Client: The target is a type II toxin-antitoxin system RelE/ParE family toxin from Caulobacteraceae: MRRLDITARARRDTAAALRDSLRNFGPVAVDRYILLIEQAYADLCADPERPGARPDPEISPDLRLYPLRLSRMRVPPEDRVGRPRHIVAFRFDGATVRIVRLLHDGMDLPRRLG

The starting minibinder is: MESALEKLKKLQEEAKGKSPEEKEKIADEISEVVFNMDESELTPELLNYYESKAKLSGISVRPSSILLKERILGALVASLRSGALMTDILNQ

Folding the sequences together gives this model.
């Protein structure tokens, strides 16, 4: 299992996502969103090439994208986020998964990653 | 020399009675303090403070999380809302 490294920019993205969740849905939703993000990062550290963790060389040749929704069903049902909208942008090597961004799926990904 | 915990306590106190917009600005400052902490600043005292704020806000306490800083932030920011939300409900 690879080590997890979260960039400063990804931490700021996460903070924005959690504050949106709190503002729109309250503290229980914040808990559920954090659980989903933890599950997704654990899933990527276990297998950074898991189904749905896809390179997109047209956006960035060295990044992979992984929608949070693909880890949703690995969270216990009582703690699940209903429609998670964020996408993890990450890199990896033999030792480390590095989380670069946490992006909303309604964003223009080339602009946000470029 | 002001510790991360002292800064966080001051920001929480500053937020009392502030508008939601002003609280969002204070939440930005809290985020900066939390994400700039190193491991030496995650003291038992800071973790106790986090646990207290999480319990008041109804947020789970998970001090062994790989996203611990994010959980601390969530608890501290949620506690800024709790008092104001109750006040807003009662004043309607």
């Amino acid at each position: 299992m690879r080590r997890l490294d979260i960039t400063a920019r990804a931490r700021r993205d996460t903070a924005a996502a959690l504050r949106d969740s709190l503002r729109n849905f309250g503290p229980v939703a914040v808990d559920r969103y954090i659980l989903l993000i933890e599950q997704a990062y654990a899933d990527l550290c276990a297998d950074p090439e898991r189904p749905g963790a896809r390179p997109d060389p047209e956006i960035s040749p060295d990044l992979r994208l992984y929608p949070l929704r693909l880890s949703r069903m690995r969270v216990p049902p009582e703690d699940r986020v209903g429609r998670p909208r964020h996408i993890v942008a990450f890199r990896f090597d033999g030792a480390t998964v590095r989380i670069v961004r946490l992006l909303h799926d309604g964003m223009d990904l080339p602009r946000r990653l470029g | 020399m002001e510790s991360a915990l002292e800064k966080l306590k001051k920001l929480q106190e500053e937020a009392k009675g502030k508008s939601p917009e002003e609280k969002e600005k204070i939440a930005d400052e809290i985020s900066e303090v939390v994400f700039n902490m190193d491991e030496s600043e995650l003291t038992p005292e800071l973790l106790n403070y986090y646990e207290s704020k999480a319990k008041l806000s109804g947020i789970s306490v998970r001090p062994s999380s790989i996203l611990l800083k994010e959980r601390i932030l969530g608890a501290l920011v949620a506690s800024l809302r709790s008092g104001a939300l109750m006040t807003d409900i009662l004043n309607q």

Consultant: All structures and effects on binding here are computed predictions, not measurements.

Client: How do histidine in place of binder Glu70 and aspartate in place of Gly74 affect the favourability of binding?

Consultant: It is predicted to fall sharply. Glu70 forms a salt bridge with target Arg11 and rests against Thr14, while binder Gly74 has no steady contact. The mutant cannot be placed reliably, and neither substitution can be blamed alone.

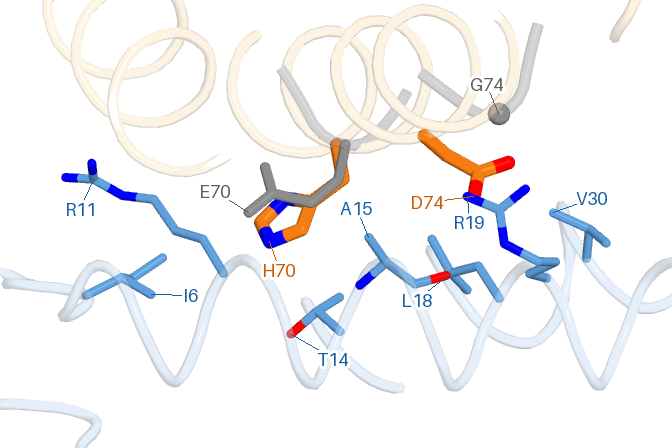
Histidine and aspartate in place of binder Glu70 and Gly74 near target Arg11, Thr14 and Leu18, with old side chains gray, new ones orange and target residues blue. Dashes in these pictures mark polar contacts in a single prediction; the description keeps to bonds found in a majority of the models.

Client: Does methionine in place of binder Arg81 damage binding?

Consultant: No, predicted binding improves, and this becomes the parent. Arginine lies against target Leu22 and hydrogen-bonds to its backbone, whereas methionine only grazes it. The gain may be indirect, since binder Glu32 acquires a salt bridge with target Arg12.

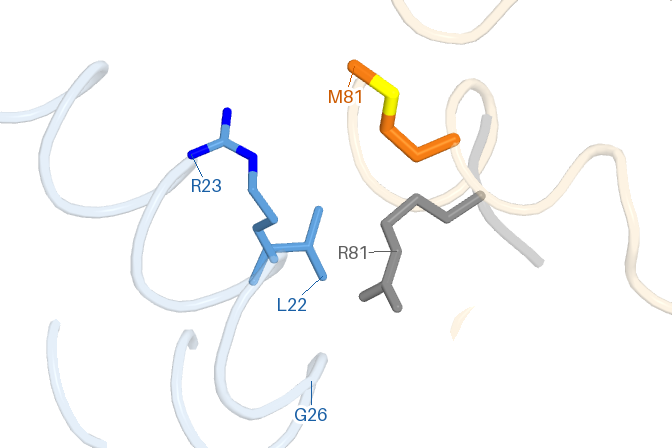
Methionine in place of binder Arg81, near target Leu22 and Arg23.

Client: With isoleucine in place of binder Val77, does the mutant retain less affinity than the parent?

Consultant: No, predicted affinity is similar, so the parent stays. Valine brushes target Arg19 and Leu22. Isoleucine settles against Arg19, but binder Ser60 loses a backbone hydrogen bond to target Asp31.

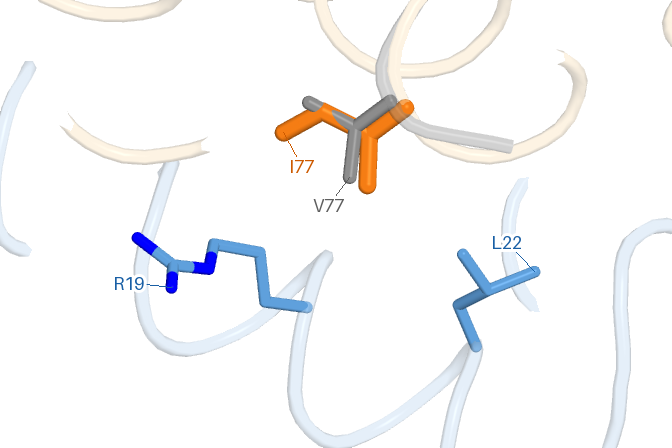
Isoleucine in place of binder Val77, near target Arg19 and Leu22.

Client: What affinity change is expected with glutamate in place of both binder Ala27 and Ser65?

Consultant: A decrease. Alanine hardly reaches target Arg19, while Glu27 forms salt bridges with target Arg19 and Arg23. However, hydrogen bonds from binder Ser65 to target Glu38 and binder Glu24 to target Arg19 disappear, perhaps outweighing the new contacts.

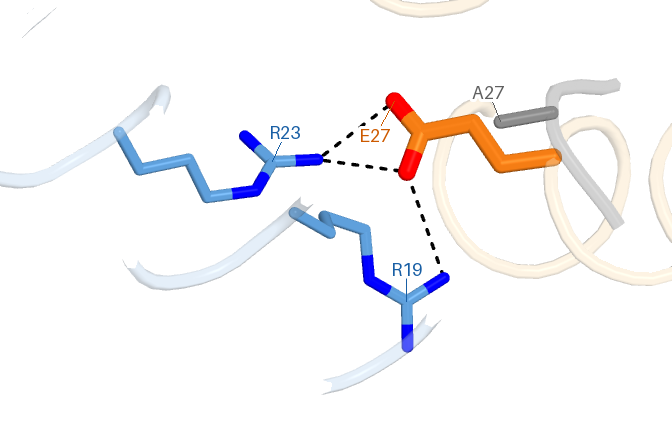
Glutamate in place of binder Ala27, near target Arg19 and Arg23.

Client: How does binding respond to lysine in place of binder Leu67 and asparagine in place of Arg71?

Consultant: It is predicted to become far less favourable, with no dependable bound arrangement. Leucine nestles against target Ile37, Glu38 and Tyr41, while arginine contacts target Ile34 and pairs with Glu38. Burying lysine's charge could be costly, though the substitutions are not separated here.

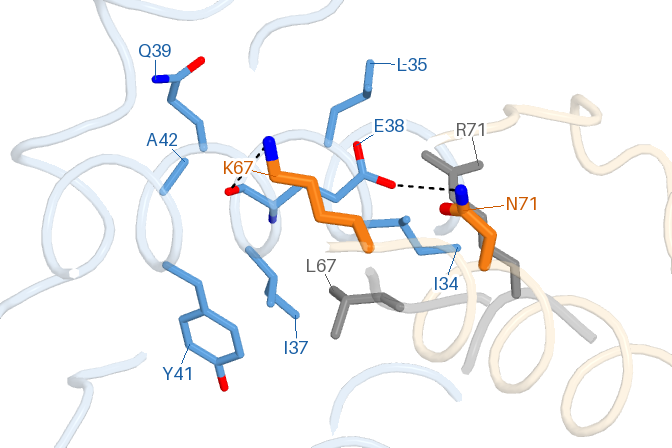
Lysine and asparagine in place of binder Leu67 and Arg71, near target Ile34, Ile37, Glu38 and Tyr41.

Client: Assess whether leucine in place of both binder Phe35 and Ile59 damages binding.

Consultant: It doesn't; modelled binding improves, and both are carried forward. Binder position 35 keeps target Arg11 and trades Ala15 for Arg12. Binder position 59 extends its reach from target Pro27 to Val30 and Asp31. Either may improve the fit.

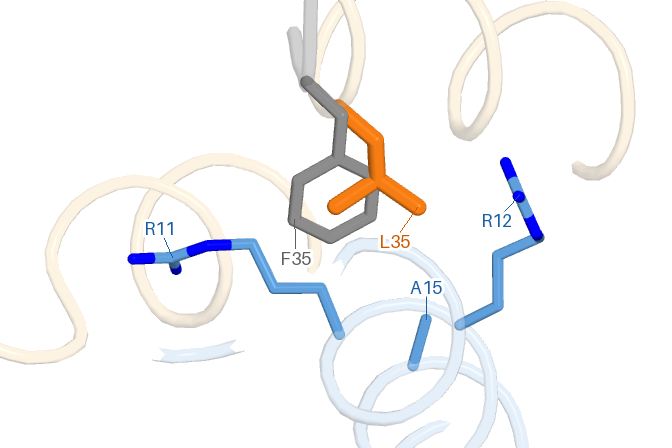
Leucine in place of binder Phe35, near target Arg11, Arg12 and Ala15.

Client: Does asparagine in place of binder Ser60 leave less affinity?

Consultant: No, about the same is predicted, and serine stays. Asparagine preserves the hydrogen bonding to target Asp31 and adds packing there, without evident benefit.

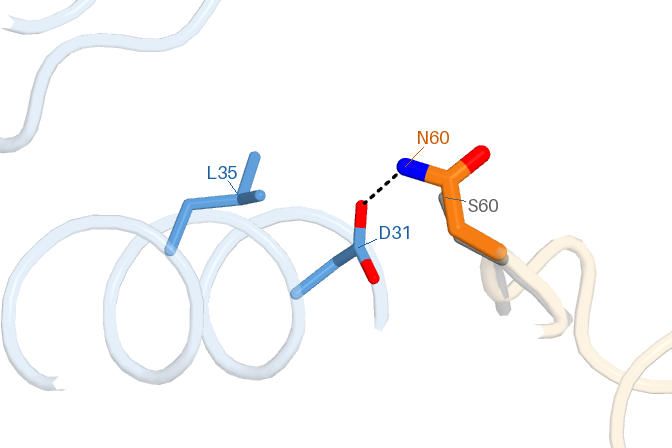
Asparagine in place of binder Ser60, near target Asp31 and Leu35.

Client: What is the expected affinity change for valine in place of binder Leu35?

Consultant: A decrease. Both contact target Arg11 and Arg12, but binder Lys69 now presses against target Arg11. Repulsion between those positive charges may explain the loss.

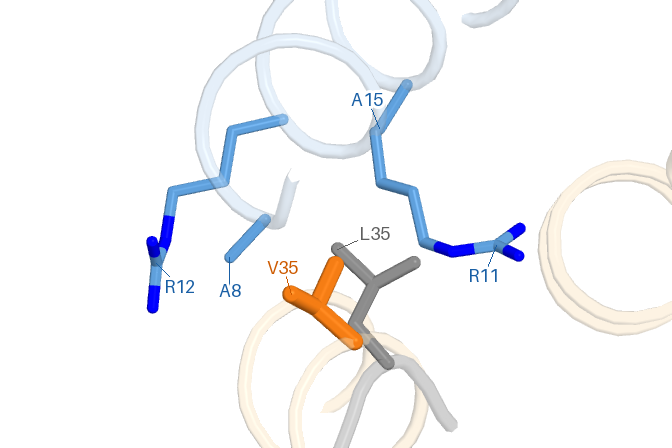
Valine in place of binder Leu35, near target Arg11 and Arg12.

Client: How is the favourability of binding affected by asparagine in place of binder Ser57?

Consultant: It is essentially unaffected in the prediction, so the parent stands. Both residues merely skim target Pro27, suggesting a peripheral position.

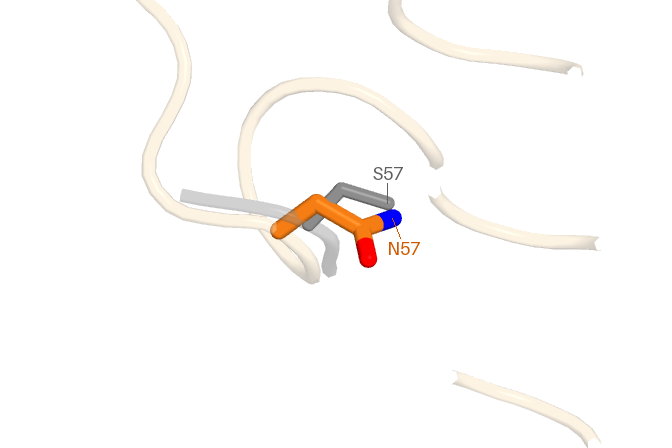
Asparagine in place of binder Ser57, with no target residue close enough to draw.

Client: Does arginine in place of binder Leu59 damage binding?

Consultant: It does; predicted binding suffers. Arginine gains a salt bridge with target Asp31 but gives up leucine's contact with Pro27. Binder Ser60 and Arg71 each lose an interaction with that aspartate, so the newcomer may be competing with them.

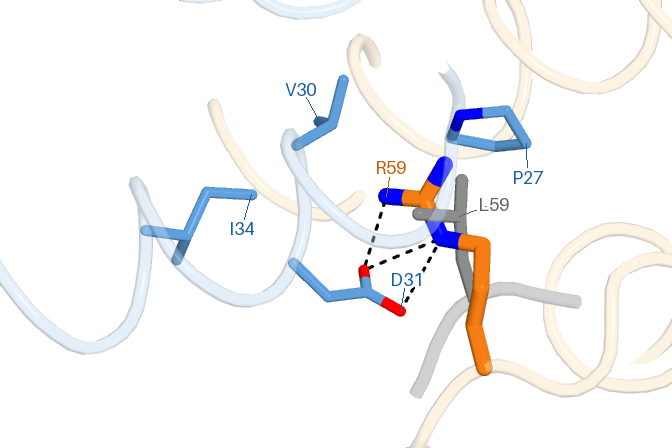
Arginine in place of binder Leu59, near target Pro27, Val30 and Asp31.

Client: With glutamine in place of binder Glu24, does the mutant retain less affinity?

Consultant: Yes, it is predicted to retain less. Glutamate makes salt bridges with target Arg19 and Arg23, plus a backbone hydrogen bond to Arg19. Glutamine, similar in size but neutral, scarcely meets either, which suggests the charge matters.

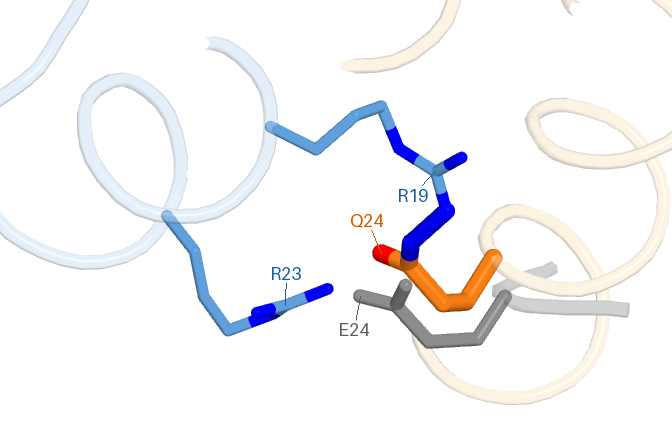
Glutamine in place of binder Glu24, near target Arg19 and Arg23.

Client: What affinity change is expected from isoleucine in place of binder Leu67?

Consultant: A large decrease. In this parent, leucine contacts target Ile34, Ile37, Glu38 and Tyr41, and isoleucine loses Ile34. Branching nearer the backbone may spoil the fit, although the contacts hardly explain so large a drop.

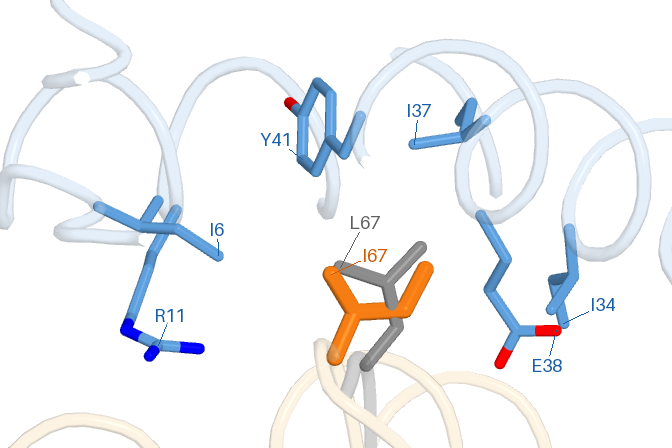
Isoleucine in place of binder Leu67, near target Ile34, Ile37 and Tyr41.

Client: How does glutamate in place of binder Leu67 affect the favourability of binding?

Consultant: It drops steeply in the prediction. Leucine's snug packing gives way to an uncertain binding position. Glutamate probably suits this largely hydrophobic patch poorly, especially beside negatively charged target Glu38.

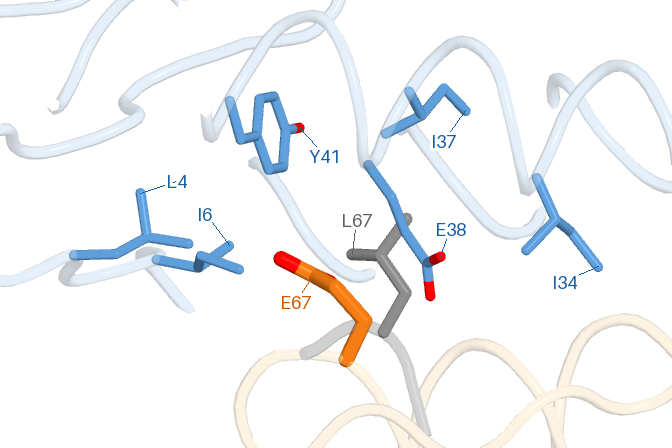
Glutamate in place of binder Leu67, near target Ile37, Glu38 and Tyr41.

Client: Assess whether methionine in place of binder Gly74 damages binding.

Consultant: It doesn't; computed binding improves, making this the parent. Glycine has no lasting contact, whereas methionine reaches target Leu18, Arg19, Leu22 and Val30. Its flexible, nonpolar side chain plausibly fills a vacant space, although binder Val77 loses contact with target Leu22.

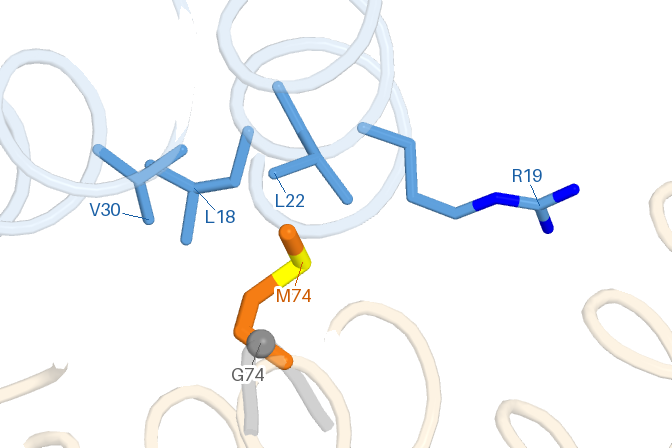
Methionine in place of binder Gly74, near target Leu18, Arg19, Leu22 and Val30.

Client: Does isoleucine in place of binder Arg71 leave less affinity than the parent has?

Consultant: No, predicted affinity holds, and the parent is unchanged. Isoleucine keeps the contact with target Ile34 while losing the salt bridges to Asp31 and Glu38, so those bridges appear dispensable here.

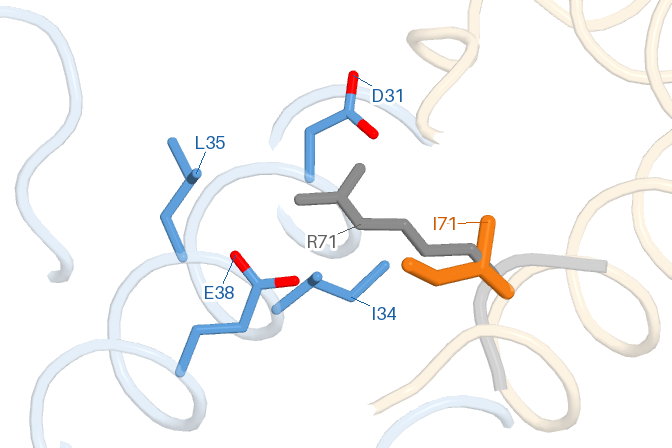
Isoleucine in place of binder Arg71, near target Asp31, Ile34 and Glu38.

Client: What affinity change is expected with lysine in place of binder Ser60 and tryptophan in place of Ile66?

Consultant: None to speak of, and neither is kept. Lysine loses serine's hydrogen bonds to target Asp31. Tryptophan retains target Leu4 and Tyr41, trades Glu38 for Ala42, and adds a backbone hydrogen bond to Arg11. Gains and losses may cancel.

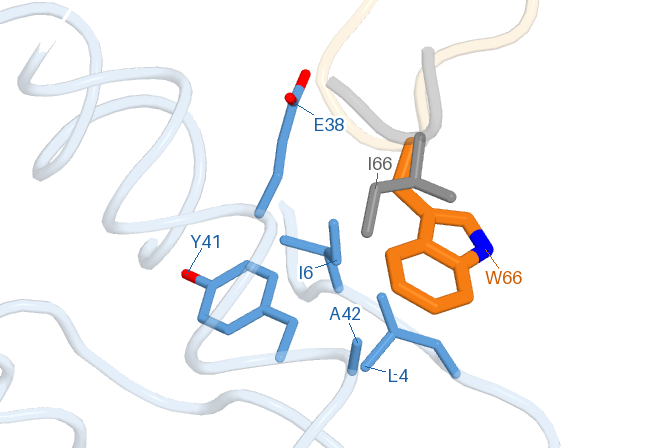
Tryptophan in place of binder Ile66, near target Leu4, Tyr41 and Ala42.

Client: Which design comes out best overall?

Consultant: The binder carrying Leu35, Leu59, Met74 and Met81, predicted to bind far better than the start: MESALEKLKKLQEEAKGKSPEEKEKIADEISEVVLNMDESELTPELLNYYESKAKLSGLSVRPSSILLKERILMALVASLMSGALMTDILNQ

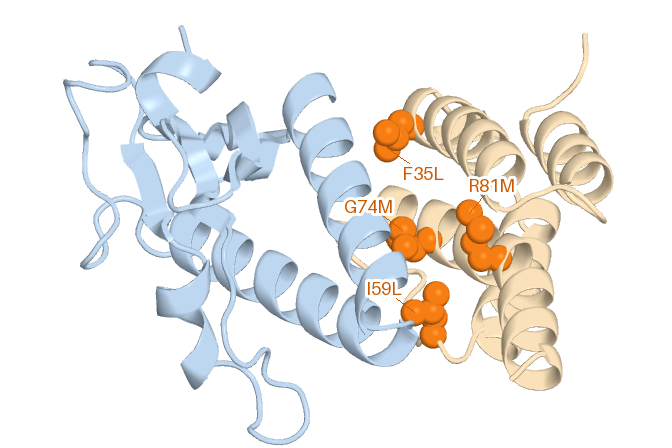
The final complex, with the target pale blue, the binder pale orange and side chains that differ from the start as orange spheres.

Client: What does this target want from a binder?

Consultant: The predictions favour well-fitted nonpolar side chains: binder Leu67 against target Ile37 and Tyr41, and binder Met74 against target Leu18, Leu22 and Val30. They also favour binder Met81 and, judged as a pair, Leu35 and Leu59.

Acidic residues complement the target's arginines. Binder Glu24 pairs with target Arg19 and Arg23, binder Asp28 with target Arg19, and binder Glu70 with target Arg11, though only Glu24 is examined alone.

On the binder, the predictions argue against neutralising Glu24, valine at 35, arginine at 59, and a charge or even isoleucine at 67. Extra salt bridges are no sure gain, particularly when they displace existing contacts.